User: Which surface of ubiquitin-conjugating enzyme E2-17 kDa isoform X3 does this nanobody cover?

Target: MSTPARRRLMRDFKRLQEDPPTGVSGAPTDNNIMIWNAVIFGPHDTPFEDGTFKLTIEFTEEYPNKPPTVRFVSKMFHPNVYADGGICLDILQNRWSPTYDVSAILTSIQHLIYRSSITSLIIIIP

Starting nanobody: QVQLVESGGGLVQSGDSLRLSCTASGRLSSFLLLGWYRQAPGKRRELVADIFLKDLFDYADSVKGRFTISRDNTKDTVYLQMNSLKPEDTAVYYCNAWSRSTMQTYWGKGTQVTVSS

Here is the predicted structure of the unmutated complex.
Amino acid sequence: MSTPARRRLMRDFKRLQEDPPTGVSGAPTDNNIMIWNAVIFGPHDTPFEDGTFKLTIEFTEEYPNKPPTVRFVSKMFHPNVYADGGICLDILQNRWSPTYDVSAILTSIQHLIYRSSITSLIIIIP
Amino acid sequence: QVQLVESGGGLVQSGDSLRLSCTASGRLSSFLLLGWYRQAPGKRRELVADIFLKDLFDYADSVKGRFTISRDNTKDTVYLQMNSLKPEDTAVYYCNAWSRSTMQTYWGKGTQVTVSS
Repeated sequence: MSTPARRRLMRDFKRLQEDPPTGVSGAPTDNNIMIWNAVIFGPHDTPFEDGTFKLTIEFTEEYPNKPPTVRFVSKMFHPNVYADGGICLDILQNRWSPTYDVSAILTSIQHLIYRSSITSLIIIIP
Repeated sequence: QVQLVESGGGLVQSGDSLRLSCTASGRLSSFLLLGWYRQAPGKRRELVADIFLKDLFDYADSVKGRFTISRDNTKDTVYLQMNSLKPEDTAVYYCNAWSRSTMQTYWGKGTQVTVSS
């Protein structure tokens, strides 16, 4: 049976593929629409151009009324990244809006990485 | 490289049934989104039906109850069963799939369905 969260995630996926933001990609895992794998590519014309930031996104049945949990797969040391890979980003916490979709989530994380004049503090451990 | 080949189109009369098939050159199980679109002359291409992740189905309102999408992974084929066909169902029907391995959408070349009154 399809739930409202599952139907919204199907729409989010279709929107992501029809109008993909530059430098991001994401899709659900093969067997669970509530768990996604995502990739954010390093910014053009930077030392991180060949870098790849892998994430998991875990949704609940309360999506989009509640935000998902987003975690970096790679270990890193960053002021906005917790030891377990969680991300300190306001739209994933107290500034969440049900109008944000997966494209908006990925774009916001990408902006955090690009704006990171602290990119020298990001260490990706395979 | 993914290829999608549609078959089963043709000329039928109003009220008839027809089953379209779309065979993928790769394994069907590697596609997250599988579907059928149609385009009548002078109109935009529109979604008819799709399957997302095996068990999430979507149908255009105009075909609900008459059309059924299904898949057979052993034959790498997706089907569109079209019952109670109407002249307004006349269109070129396209198979569509999104591949996890290439992260790209693929389209078939289409098969003509013509429904006479």

Model: It covers a target helix bearing Met10, Phe13, Lys14 and Gln17, and a neighboring stretch with Pro28, Asp30 and Ile33. Numbering is sequential along each chain, without an antibody scheme. All structures and outcomes here are computed, so they reflect predictions rather than measured affinities. Each mutant is made from the best design so far, the template, and compared with it.

User: Is binding impaired by Leu33→Ile with Phe52→Tyr in the binder?

Model: Yes, predicted binding is severely impaired. In the template, Leu33 in CDR1 rests against target Lys14, while Phe52 in CDR2 covers target Met10, Phe13, Pro28 and Ile33. The mutant cannot be placed reliably. Tyrosine's hydroxyl may suit that hydrophobic patch poorly, but either substitution could be responsible.

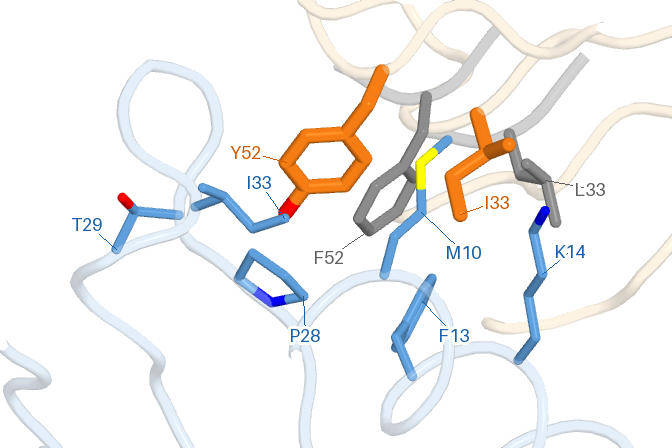
Leu33→Ile and Phe52→Tyr near target Met10, Phe13, Lys14 and Pro28, with old side chains gray, new ones orange and target residues blue. Each close-up shows one of several predicted models, with close polar atoms joined by dashes; some don't hold up in repeat predictions, and the text doesn't count them.

User: Does Phe57→Thr with Met103→Gln give the target a stronger partner?

Model: Yes, a stronger partner is predicted, and it becomes the template. Binder position 57 in CDR2 has no consistent contact before or after, and position 103 in CDR3 only grazes target Ser25 either way. Binder Leu56 gains target Met10, while binder Leu53 loses target Asp30. These shifts do not clearly explain the gain.

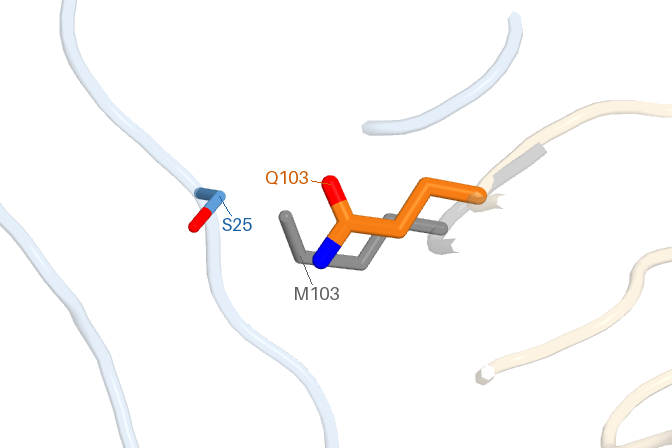
Met103→Gln beside target Ser25.

User: How should the Phe52→Leu mutant rank against the template?

Model: Above it in predicted binding, so it is carried forward. Leucine gives up target Pro28 but keeps Met10, Phe13 and Ile33. Nearby, binder Leu53 regains target Asp30, and binder Leu56 trades target Ser2 for Ile33. A smaller hydrophobic side chain may let CDR2 settle more snugly.

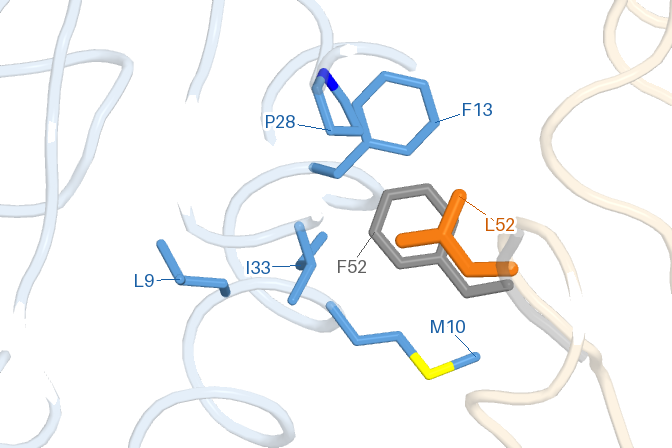
Phe52→Leu among target Met10, Phe13, Pro28 and Ile33.

User: What would you expect from Trp98→Gln?

Model: Expect much weaker binding. This CDR3 tryptophan lies against target Phe13 and Gln17 and hydrogen-bonds to the latter. With glutamine, no dependable complex emerges. Glutamine can still form hydrogen bonds, so the broad ring is probably what is missed.

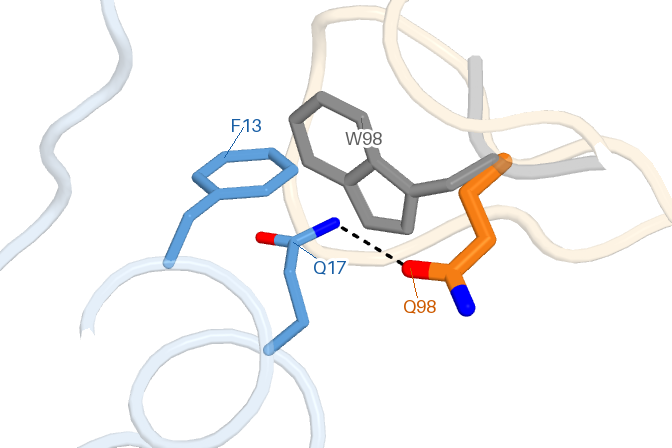
Trp98→Gln beside target Phe13 and Gln17.

User: If we swap in Leu33→Tyr and Asp50→Ile, does the binder hold on any differently?

Model: Yes, it is predicted to lose much of its hold. Binder Leu33 touches target Phe13 and Lys14, while Asp50 in CDR2 touches target Met10 and forms a salt bridge with that same lysine. The mutant's placement is uncertain. Isoleucine cannot pair with a charge, a plausible cause, though the two substitutions are not separated here.

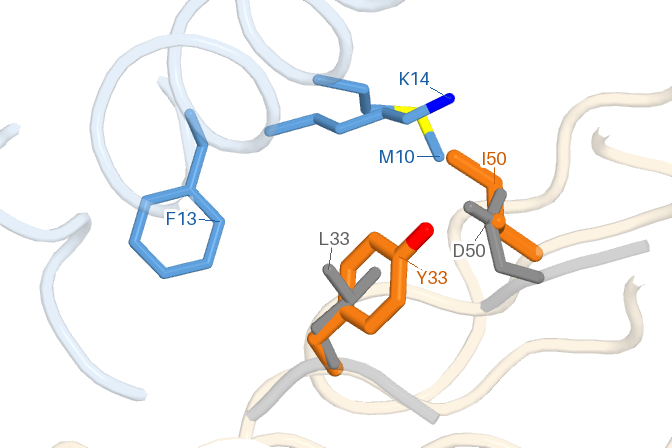
Leu33→Tyr and Asp50→Ile near target Met10, Phe13 and Lys14.

User: With Asp50→Glu and Leu56→Lys, would the complex be more or less stable?

Model: Far less stable, as modelled, with no trustworthy arrangement. Glutamate keeps the charge that pairs with target Lys14 but lengthens its reach. Lysine replaces a CDR2 leucine lying against target Arg6, Met10 and Ile33, and may be repelled by the arginine. Either could hurt.

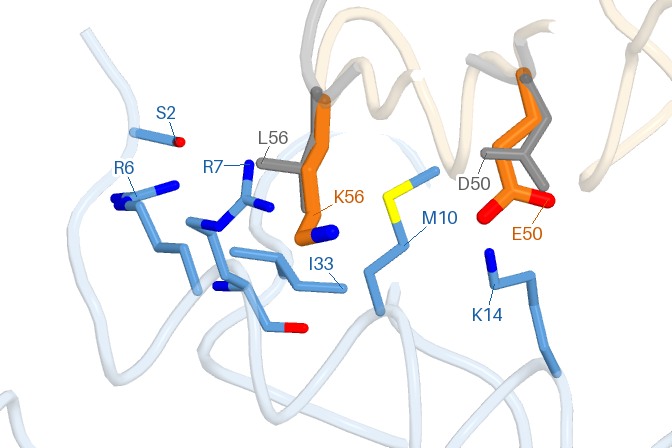
Asp50→Glu and Leu56→Lys laid onto the template's pose, near target Arg6, Met10, Lys14 and Ile33.

User: Does Asp58→Tyr impair binding?

Model: Yes, heavily, by prediction. In the template, this CDR2 aspartate forms salt bridges with target Arg7 and Lys14 and touches Met10. Tyrosine keeps only the methionine contact, suggesting that negative charge matters beside this basic part of the helix.

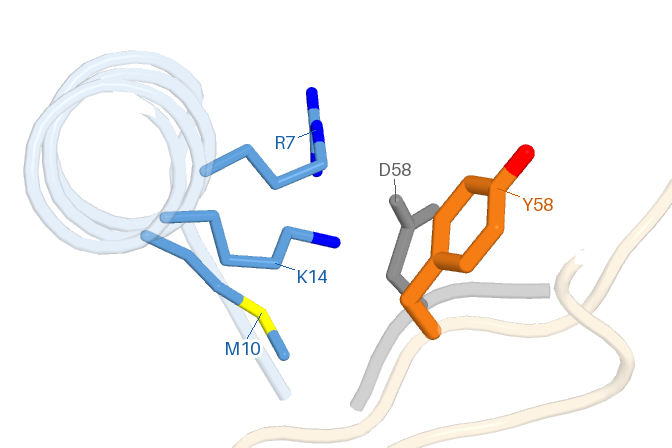
Asp58→Tyr beside target Arg7, Met10 and Lys14.

User: Does Leu34→Val make the binder a stronger partner?

Model: No, an equivalent one is predicted, so the template stays. Neither side chain at this CDR1 position steadily meets the target. Binder Asp50 loses its contact with target Met10, at no apparent cost.

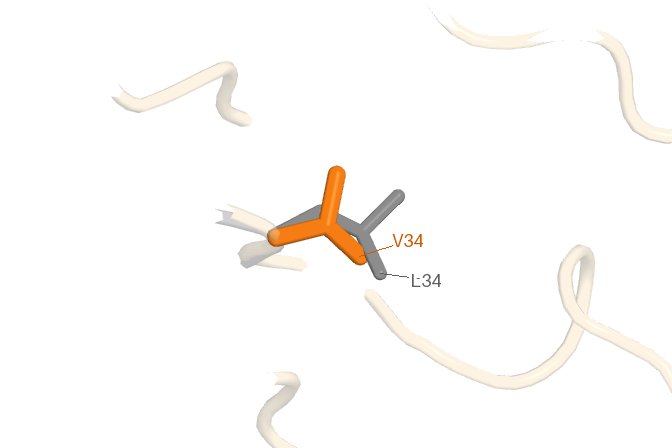
Leu34→Val, with no target residue close enough to draw.

User: Where does Leu52→Ser rank against the template?

Model: Far below it in predicted binding. Leucine nestles among target Met10, Phe13 and Ile33, whereas the serine mutant finds no convincing fit. Serine is probably too small and polar to cover that patch.

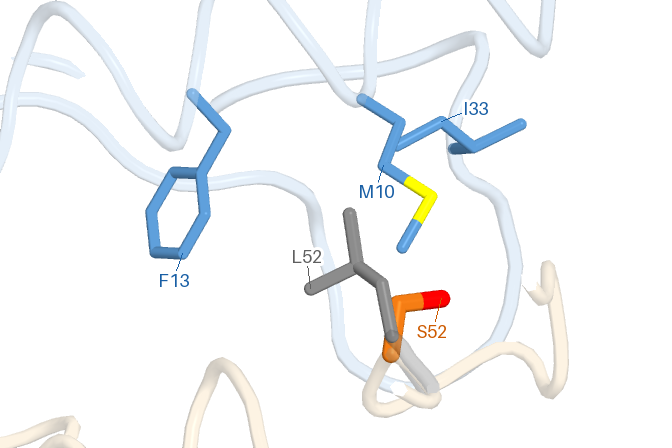
Leu52→Ser laid onto the template's pose, near target Met10, Phe13 and Ile33.

User: What should I expect from Leu52→Val with Thr57→Ile?

Model: Expect far weaker binding. Binder Leu52 fills the hydrophobic patch, and binder Thr57 just brushes target Arg7 and Met10, but the mutant's contacts cannot be assigned. Valine may be too short, although the isoleucine could also contribute.

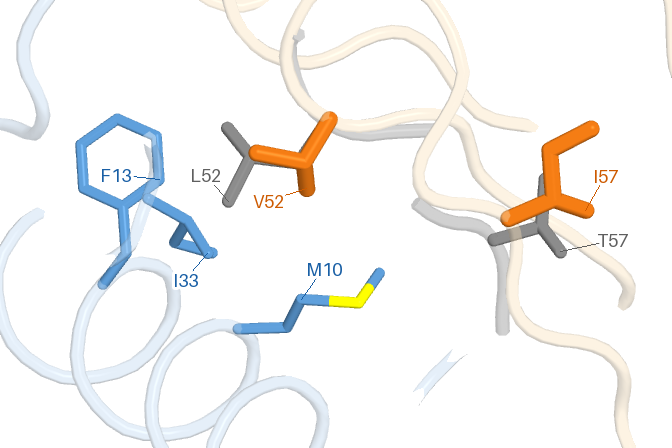
Leu52→Val and Thr57→Ile with target Met10, Phe13 and Ile33.

User: Does swapping in Leu32→Ile and Leu33→Tyr change the binder's hold?

Model: Not really; the predicted hold is about the same, and neither is kept. In CDR1, Ile32 retains target Pro28 and adds Phe13. Binder Tyr33 meets target Phe13 and Lys14, as leucine did, while binder Asp58 loses its bridge to that lysine. Tyrosine's acceptance here points toward Asp50→Ile as the likelier problem in the earlier pair.

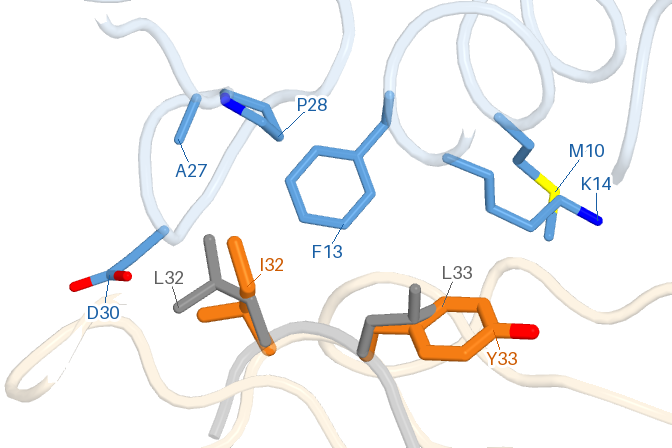
Leu32→Ile and Leu33→Tyr near target Phe13, Lys14 and Pro28.

User: Would Asp50→Trp with Asp58→Leu make the complex more or less stable?

Model: Much less stable, according to the prediction. The two aspartates supply the salt bridges to target Lys14 and, from binder position 58, to target Arg7. No reliable binding mode remains, perhaps because those charges lose their partners or the tryptophan crowds the helix.

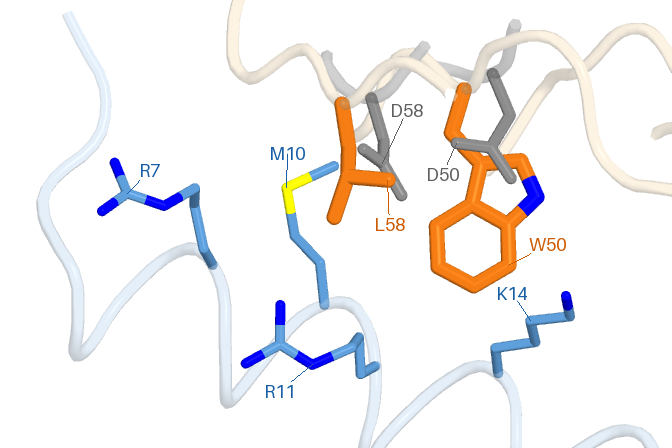
Asp50→Trp and Asp58→Leu near target Arg7, Met10, Arg11 and Lys14.

User: Is binding impaired by Leu33→Met with Arg100→Met?

Model: Yes, predicted binding drops sharply. Binder Met33 preserves the contacts with target Phe13 and Lys14. In CDR3, Arg100 hydrogen-bonds to the backbone of target Pro28 and pairs with target Asp30, whereas methionine only leans on target Ala27. Losing those polar links is the likelier cause, and a new hydrogen bond from binder Gln103 to target Ser25 does not compensate.

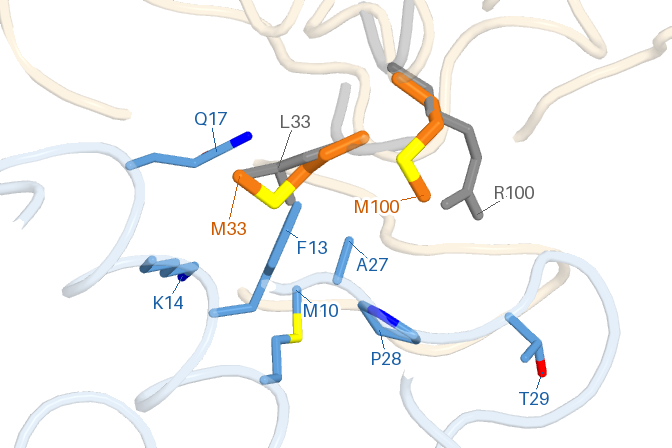
Leu33→Met and Arg100→Met near target Phe13, Lys14, Ala27 and Pro28.

User: Does Leu33→Arg with Asp50→Ser give the target a stronger partner?

Model: No, a far weaker one is predicted. Binder Arg33 keeps target Phe13 and Lys14 and adds Gln17, but binder Ser50 makes no lasting contact. Binder Asp58 also lets go of target Met10 and Lys14, and binder Leu56 of target Arg6. The lysine thus loses both salt bridges and gains a positive neighbor, which is probably unfavorable.

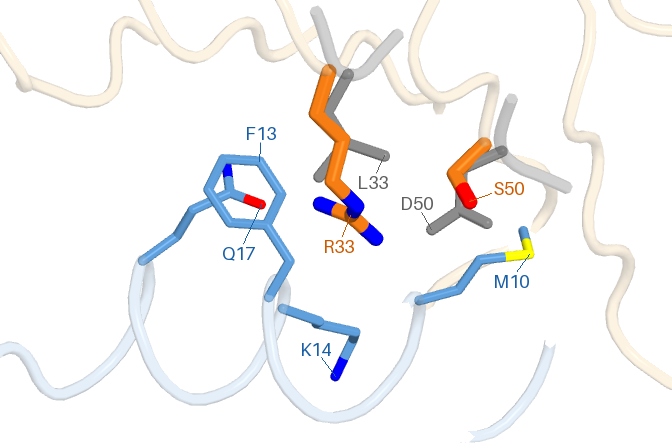
Leu33→Arg and Asp50→Ser near target Met10, Phe13, Lys14 and Gln17.

User: How does Ser30→Gly with Leu34→Val rank against the template?

Model: Above it in predicted binding, making it the new template. Neither CDR1 position steadily touches the target before or after, and binder Asp50 loses target Met10, so contacts leave the gain unexplained. Since Leu34→Val alone changes little, glycine may help the loop adjust, by itself or together with valine.

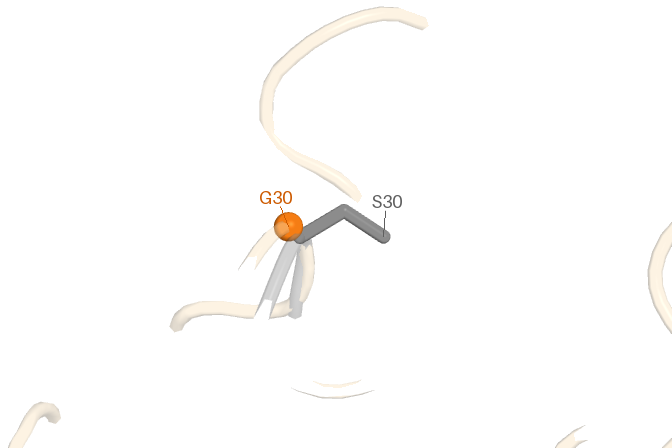
Ser30→Gly, with no target residue close enough to draw.

User: Which design is best overall?

Model: The one carrying Ser30→Gly, Leu34→Val, Phe52→Leu, Phe57→Thr and Met103→Gln. Its predicted binding is far better than the starting nanobody's, and its interface is modelled with confidence.

Final nanobody: QVQLVESGGGLVQSGDSLRLSCTASGRLSGFLLVGWYRQAPGKRRELVADILLKDLTDYADSVKGRFTISRDNTKDTVYLQMNSLKPEDTAVYYCNAWSRSTQQTYWGKGTQVTVSS

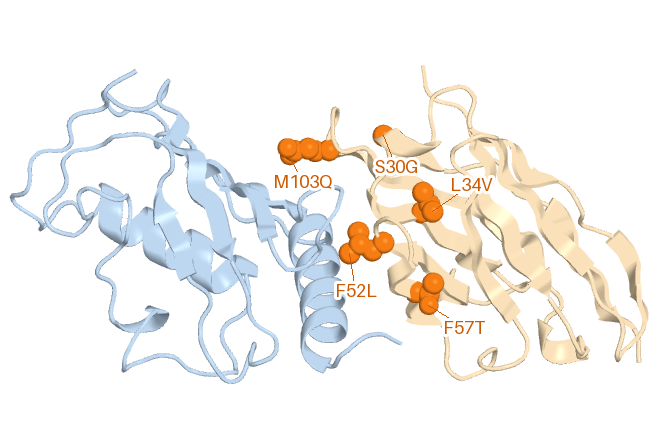
The final complex, with the target pale blue, the binder pale orange and side chains that differ from the start as orange spheres.

User: What does this target want from a binder?

Model: The predictions favor a hydrophobic center flanked by matched charges. Leucine is the best residue tried at binder position 52, covering target Met10, Phe13 and Ile33, with binder Leu32, Leu33, Leu53 and Leu56 packing around it. Binder Trp98 supplies a broad ring for target Phe13 and Gln17. Binder Asp50 and Asp58 pair with target Lys14, while binder Arg100 engages target Asp30 and the Pro28 backbone.

They argue against a small polar residue at binder position 52, or giving up the ring at 98 or the acid at 58. Replacing binder Asp50 or Arg100, or adding positive charge facing the helix, also looks best avoided, though that evidence comes only from paired substitutions.